# Design review: a minibinder for Prevotellaceae thiamine diphosphokinase

The target, thiamine diphosphokinase (possibly one domain of it): MCNQPHTPKSFASLQPDGFDAVVVAGGDFPTHAVPLTLVEQARMLAACDSAGEELIRRGYMPTAIIGDCDSMSQEFLTAHRDIIYKVEEQDYNDLTKATRFCVERGCRRIAYVGATGKREDHTLGNISLLDFYRREMHIAALMATDHGVFLSASGTTELATFAGQQVSIFNLTCSHLEGDGLRWQPYAFAAMWQGTLNEATGESITLRGDGSYMVYGVYE

The starting 63-residue minibinder: SKKRTKEEEEIAEIIERTIAIIRIPIDELRAKQEKDPDNEEIIKKMITLRNKAKGLRDKARAL

Computed backbone of the complex, before any changes:
């Protein structure tokens, strides 16, 4: 468990027993202590395609590497055959392929790292999938970046914070959205930018919506 | 979740301290890797140490 002074407590309050799996995607490899600790302590460390090679290069052995395998050298395939799981589906992106692999093995609490930082359309797609995983696959999903944590939620959610923590709120489907513990009262934002750059006033915030929304909490 | 006996708590504390000790050479190897990023011997040593730490974490989780 990470003990960094500016790490949001939402990991502990949302997943008191930890995560079943950590999925490492092909975005920028994490450098911040929060996503790195998730990789280090993972019960199941699932890698999307070439992220498996990146993990091994950095001295981490993935539990599984999931993807189409077309970009892997024969040398790598031979050396790591026992952890490589080929998935040829064309309808799902790499994040979803790894997610389905974990769910099929009983994982329901999943953290995502290395899923941002390169092409912006891939980044936005990966972030947006958190809501799909929560709604359709019943996953307690969280994405840790080098700057903060994304999560998808609905209804009433309480998150551990610290005073002055930057918090952004992204309305997805709410007609009514409100909260406590924020410097500015949220509402059912009509545009993505409207909920950005809010601020926690204390040790927790509460959000209450009649639909789905996303929350991003900055570490520092 | 199950509750641990006093003996199990003592074992868990030993495991936590052992993992912390293993972390020291991992951190040293990471620093060396910055100077020699493709060194297979450094990579293998880090994987070995991290696998040991994972095995210890798995034992602690089973208590």
């Amino acid at each position: 468990m990470c003990n960094q002074p500016h790490t949001p407590k939402s990991f502990a309050s949302l997943q008191p027993d930890g995560f079943d799996a950590v999925v490492v995607a092909g975005g920028d490899f994490p450098t911040h202590a929060v996503p790195l600790t998730l990789v280090e302590q993972a019960r199941m460390l699932a890698a999307c395609d070439s992220a498996g090679e990146e993990l091994i290069r950095r001295g981490y052995m993935p539990t599984a590497i999931i993807g189409d395998c077309d970009s892997m050298s024969q040398e790598f395939l031979t050396a790591h055959r026992d952890i490589i799981y080929k998935v040829e589906e064309q309808d799902y992106n790499d994040l979803t392929k790894a997610t389905r692999f974990c769910v099929e093995r009983g994982c329901r609490r999943i953290a995502y790292v290395g899923a941002t930082g390169k092409r912006e359309d891939h980044t936005l797609g990966n972030i947006s999938l958190l809501d799909f995983y929560r709604r359709e696959m019943h996953i307690a999903a969280l994405m840790a970046t080098d700057h903060g944590v994304f999560l998808s939620a609905s209804g009433t959610t309480e998150l551990a914070t610290f005073a002055g923590q930057q918090v952004s709120i992204f309305n997805l489907t709410c007609s009514h959205l409100e909260g406590d513990g924020l410097r500015w009262q949220p509402y059912a934002f009509a545009a993505m930018w409207q909920g950005t750059l809010n601020e926690a006033t204390g040790e927790s915030i509460t959000l209450r919506g009649d639909g789905s929304y996303m929350v991003y909490g900055v570490y520092e | 979740s199950k509750k641990r006996t006093k003996e199990e708590e003592e074992i868990a504390e030993i495991i936590e301290r052992t993992i912390a000790i293993i972390r020291i050479p991992i951190d040293e190897l990471r620093a060396k890797q910055e100077k020699d990023p493709d060194n297979e011997e450094i990579i293998k040593k880090m994987i070995t140490l991290r696998n040991k730490a994972k095995g210890l974490r798995d034992k602690a989780r089973a208590l």

The site comprised helical target residues, including Glu40, Gln41, Arg57 and Arg58, and loop residues, including Arg43 and Gly59 through Met61. The binder met it mainly with helix 2, assisted by helix 1. All structures and outcomes here were computed, and experiments might show otherwise.

Each round made one change to the baseline, the best design up to that point.

## Round 1: Ile47→Tyr

The binder's Ile47, in helix 2, rested against the target's Gly59 and Met61. For tyrosine, the model expected binding to fall sharply. The complex could not be placed reliably, perhaps because the ring was too bulky for a spot so near the target's backbone.

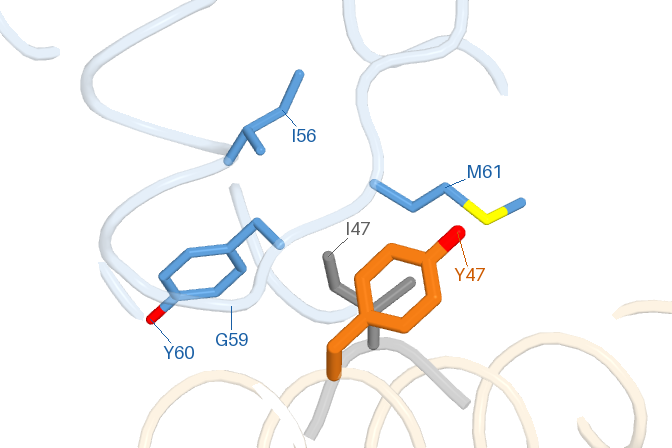
Ile47→Tyr beside target Ile56, Gly59, Tyr60 and Met61, with the old side chain gray, the new one orange and target residues blue. The close-ups each come from a single predicted structure, whose polar contacts are dashed; the text counts only contacts that most of the models share.

## Round 2: Gln33→Ala

The binder's Gln33, in helix 1, hydrogen-bonded to the backbone of target Arg57. With alanine, the binder was predicted to grip the target less well. The methyl group kept no lasting contact, and losing the hydrogen bond was the likely cost.

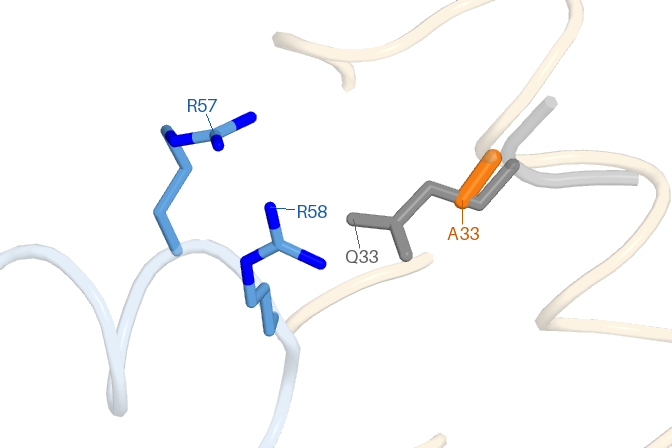
Gln33→Ala beside target Arg57 and Arg58.

## Round 3: Asn51→Gln

The binder's Asn51, in helix 2, only grazed target Met61. Glutamine was predicted to be favorable for binding and joined the baseline. It lay against Met61, its extra methylene probably supplying the reach that asparagine lacked.

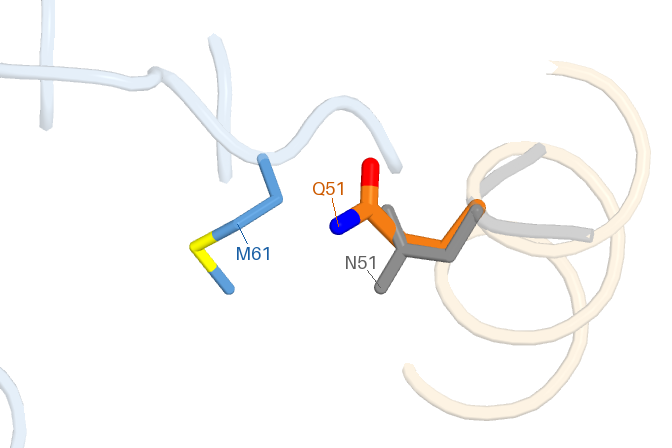
Asn51→Gln beside target Met61.

## Round 4: Gln33→Asn

This change shortened the binder side chain that bonded to the backbone of target Arg57. The model expected binding to drop steeply, and it found no trustworthy arrangement of the complex. The amide may have fallen short of its partner, though that did not explain why asparagine fared worse than alanine.

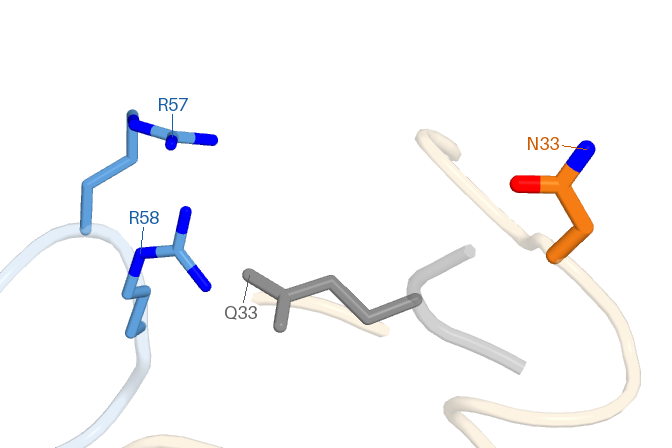
Gln33→Asn, laid onto the baseline's pose, beside target Arg57 and Arg58.

## Round 5: Lys54→Ala

The binder's Lys54, in helix 2, brushed the target's Ala42 and Arg43. With alanine, the predicted grip weakened. No persistent contact remained, suggesting that the long, flexible lysine contributed more than its light touch implied.

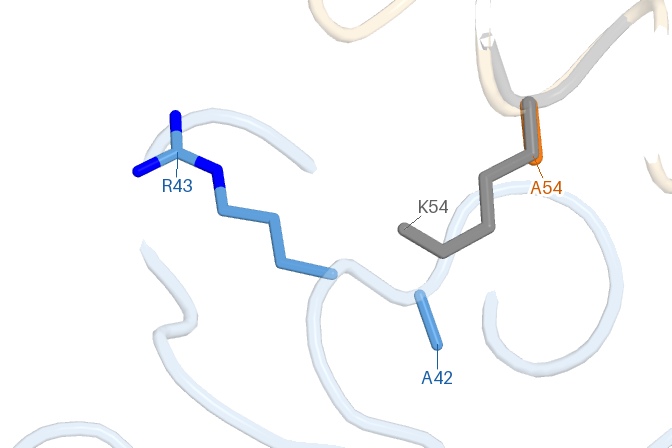
Lys54→Ala beside target Ala42 and Arg43.

## Round 6: Arg23→Glu

The binder's Arg23, in helix 1, formed a salt bridge with target Glu40. Reversing its charge was predicted to be roughly neutral for binding, and the baseline stood. Glu23 sat near the like-charged Glu40, and the binder's Arg50 lost its own salt bridge and packing with that residue. These charge pairs apparently contributed little, perhaps because water screened them.

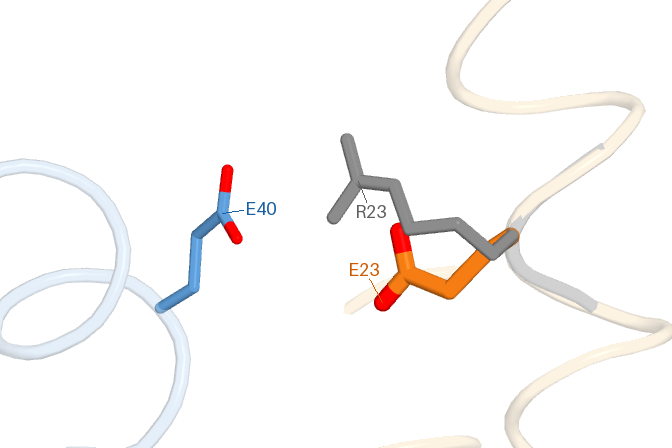
Arg23→Glu beside target Glu40.

## Round 7: Ile47→Phe

Phenylalanine replaced the binder isoleucine lying against target Gly59 and Met61. The model expected a large fall in binding and again gave no dependable pose. Since this ring lacks tyrosine's hydroxyl, bulk or shape was the likelier problem for both.

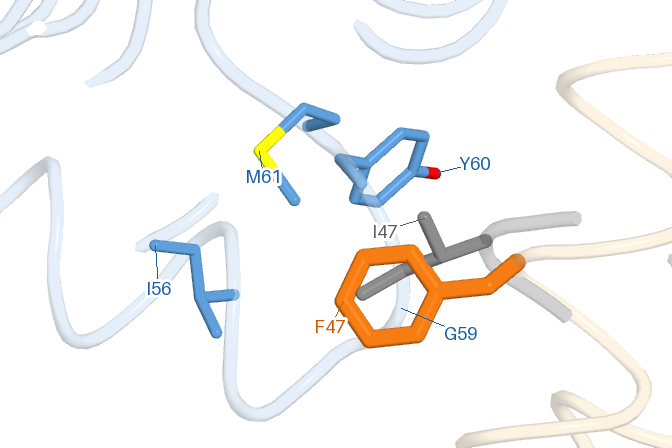
Ile47→Phe beside target Ile56, Gly59, Tyr60 and Met61.

## Round 8: Arg30→Lys

The binder's Arg30, in helix 1, had no regular partner on the target. With lysine, the computed grip stayed about the same, and arginine was retained. Lys30 kept the charge and just skimmed target Leu36, consistent with a peripheral position.

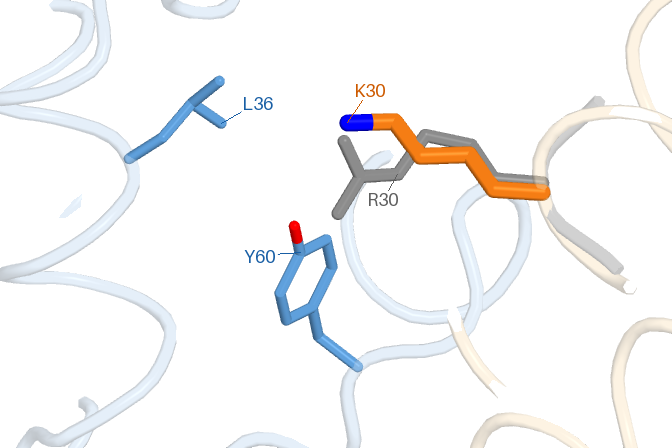
Arg30→Lys beside target Leu36 and Tyr60.

## Round 9: Arg61→Tyr

In the baseline, the binder's Arg61 in helix 2 made a salt bridge with target Asp17, hydrogen-bonded to the Gln41 backbone and leaned on Arg43 despite their like charges. Tyrosine came out neutral for predicted binding and was not adopted. It lay against target Arg43 and hydrogen-bonded to it, which, with the repulsion gone, may have offset the lost links.

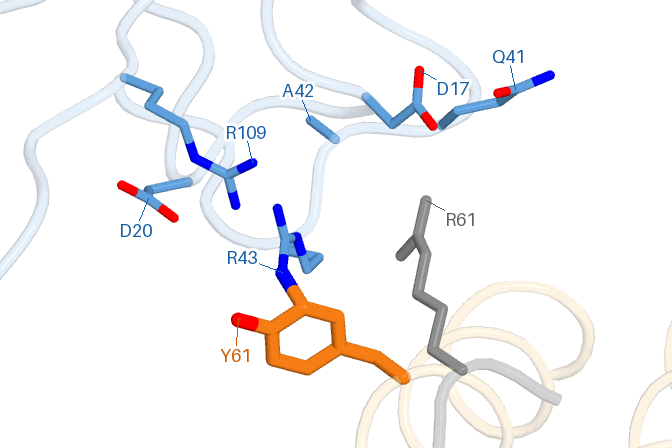
Arg61→Tyr with target Asp17, Gln41, Arg43 and nearby residues.

## Round 10: Ile43→Leu

The binder's Ile43, in helix 2, sat against target Arg57. For leucine, the model expected binding to fall heavily. Leucine still met the same arginine, so the contacts did not account for the loss. Isoleucine's branching close to the backbone may have given a better fit.

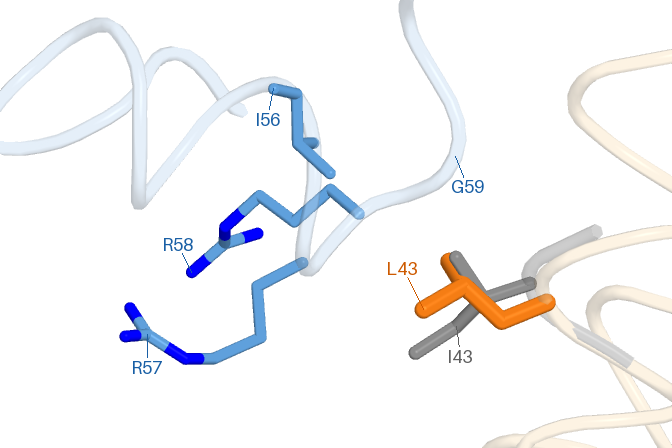
Ile43→Leu beside target Ile56 through Gly59.

## Round 11: Arg57→Tyr

The binder's Arg57, in helix 2, hydrogen-bonded to the backbone of target Glu40 and lay along Gln41. With tyrosine, the modelled grip was poorer. The ring contacted both residues and hydrogen-bonded to Glu40, but the backbone bond was gone, and binder Arg50 lost its salt bridge with Glu40 and its packing against Glu40 and Gly59. A rigid ring probably could not reproduce arginine's hold on the backbone.

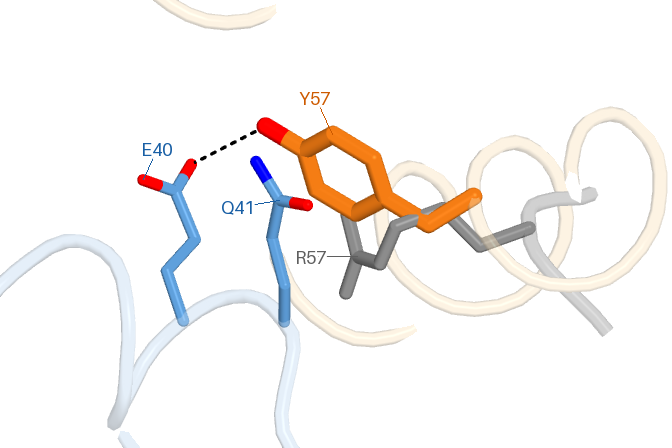
Arg57→Tyr beside target Glu40 and Gln41.

## Round 12: Arg57→Asn

Asparagine replaced the same binder arginine that bonded to target Glu40's backbone and flanked Gln41. It was predicted to be strongly unfavorable for binding. Asn57 hardly reached Gln41, and binder Arg50 again lost its salt bridge and packing with Glu40. Round 6 had tolerated those Arg50 losses, so position 57's own lost contacts were the likelier cause.

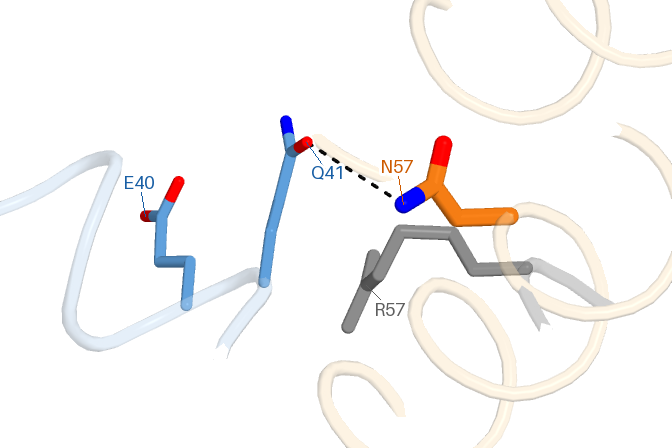
Arg57→Asn beside target Glu40 and Gln41.

## Round 13: Ile47→Val

This change trimmed one carbon from the binder side chain facing target Gly59 and Met61. The model expected binding to decline. Valine still touched both, while binder Arg23 lost its salt bridge with target Glu40. That bridge had seemed dispensable, so a looser fit at position 47 was the more plausible reason.

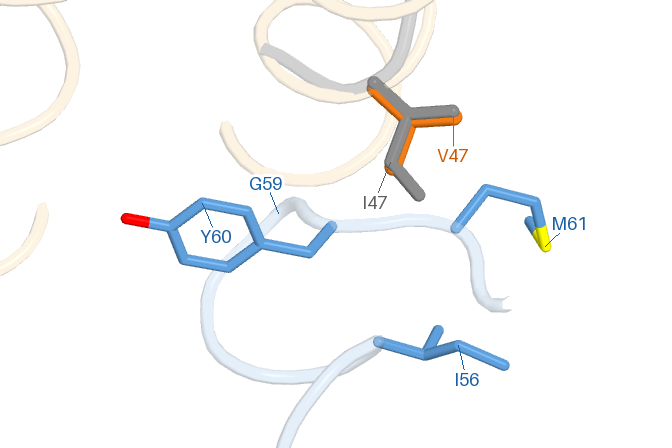
Ile47→Val beside target Ile56, Gly59, Tyr60 and Met61.

## Round 14: Arg61→Glu

Glutamate reversed the charge of the binder arginine that engaged target Asp17, Gln41 and Arg43. With it, the binder was predicted to hold the target less tightly. Glu61 lay against Arg43 and formed a salt bridge with it, but gave up the other links. Tyrosine had lost those without penalty, so a negative charge near target Asp17, or a smaller contact surface, may have made the difference.

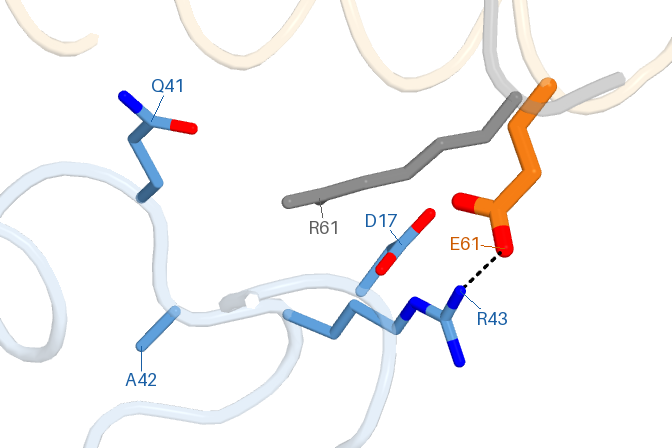
Arg61→Glu beside target Asp17, Gln41, Ala42 and Arg43.

## Round 15: Lys54→Ile

Isoleucine replaced the binder lysine that lightly touched target Ala42 and Arg43. It was computed to be highly unfavorable for binding, with no reliable placement of the complex. Like alanine, it lacked lysine's reach and polar tip, and its branched shape may also have crowded the target loop.

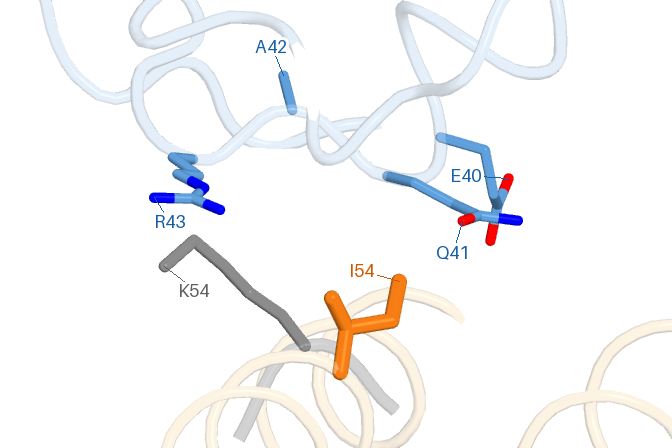
Lys54→Ile, laid onto the baseline's pose, beside target Glu40 through Arg43.

## Round 16: Met46→Leu

The binder's Met46, in helix 2, rested on target Gly59. For leucine, the model expected binding to rise, and the change was carried forward. Leu46 kept that contact, while binder Gln33 gained packing against target Arg58. The more compact, less flexible leucine may have let the two surfaces settle closer together.

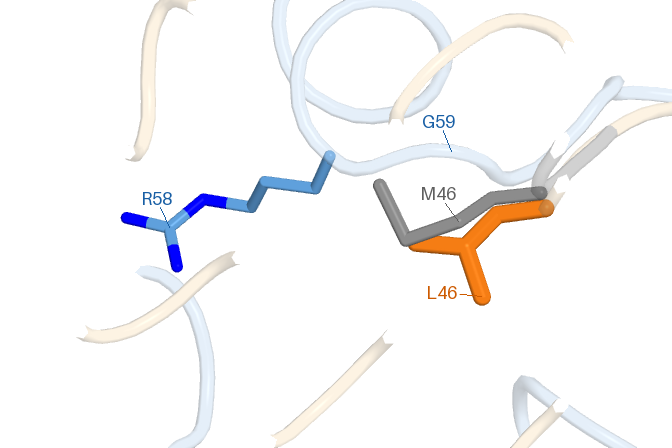
Met46→Leu beside target Arg58 and Gly59.

## Round 17: Ile47→Gln

Glutamine put a polar side chain where the binder's isoleucine met target Gly59 and Met61. The predicted grip became far weaker. Gln47 touched both residues, and its backbone hydrogen-bonded to that of Gly59. Partly burying an amide in place of a hydrocarbon probably cost more than that bond returned.

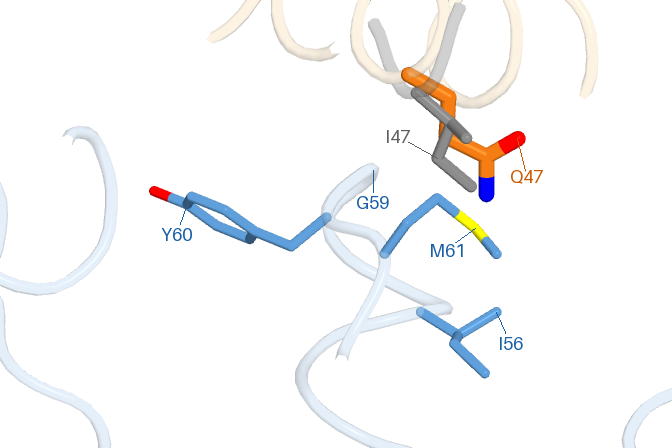
Ile47→Gln beside target Ile56, Gly59, Tyr60 and Met61.

## The resulting design

The best design combined Asn51→Gln and Met46→Leu: SKKRTKEEEEIAEIIERTIAIIRIPIDELRAKQEKDPDNEEIIKKLITLRQKAKGLRDKARAL

Its predicted binding was far better than the start's, and its interface was modelled with confidence. In this complex, binder Gln33 hydrogen-bonded to the backbones of target Arg57 and Arg58, and binder Lys54 to that of target Arg43.

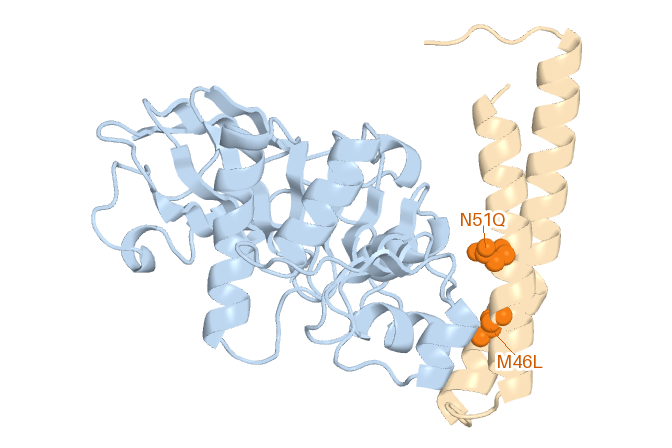
The final complex, with the target pale blue, the binder pale orange and the side chains that differ from the start as orange spheres.

## What the target wants

The predictions favored closely fitted aliphatic side chains along the target's Arg57 to Met61 stretch: isoleucine at binder positions 43 and 47, and leucine at 46. Position 47 tolerated none of the larger, smaller or polar replacements tried, and even leucine was costly at 43.

Around these, the model preferred long polar side chains: Gln33, Lys54 and Arg57 on the binder to reach the target's backbone, and Gln51 to reach target Met61. Binder Arg50 hydrogen-bonded to target Tyr60 and the backbones of Arg58 and Gly59, so it looked central, although it was never varied.

Charge pairing was a poor guide to predicted binding. Binder positions 23 and 30 tolerated the changes tried, and 61 accepted tyrosine but suffered with glutamate despite a new salt bridge. The predictions argued chiefly against disturbing the two isoleucines, shortening the backbone-binding side chains, or putting isoleucine at 54 or tyrosine at 57.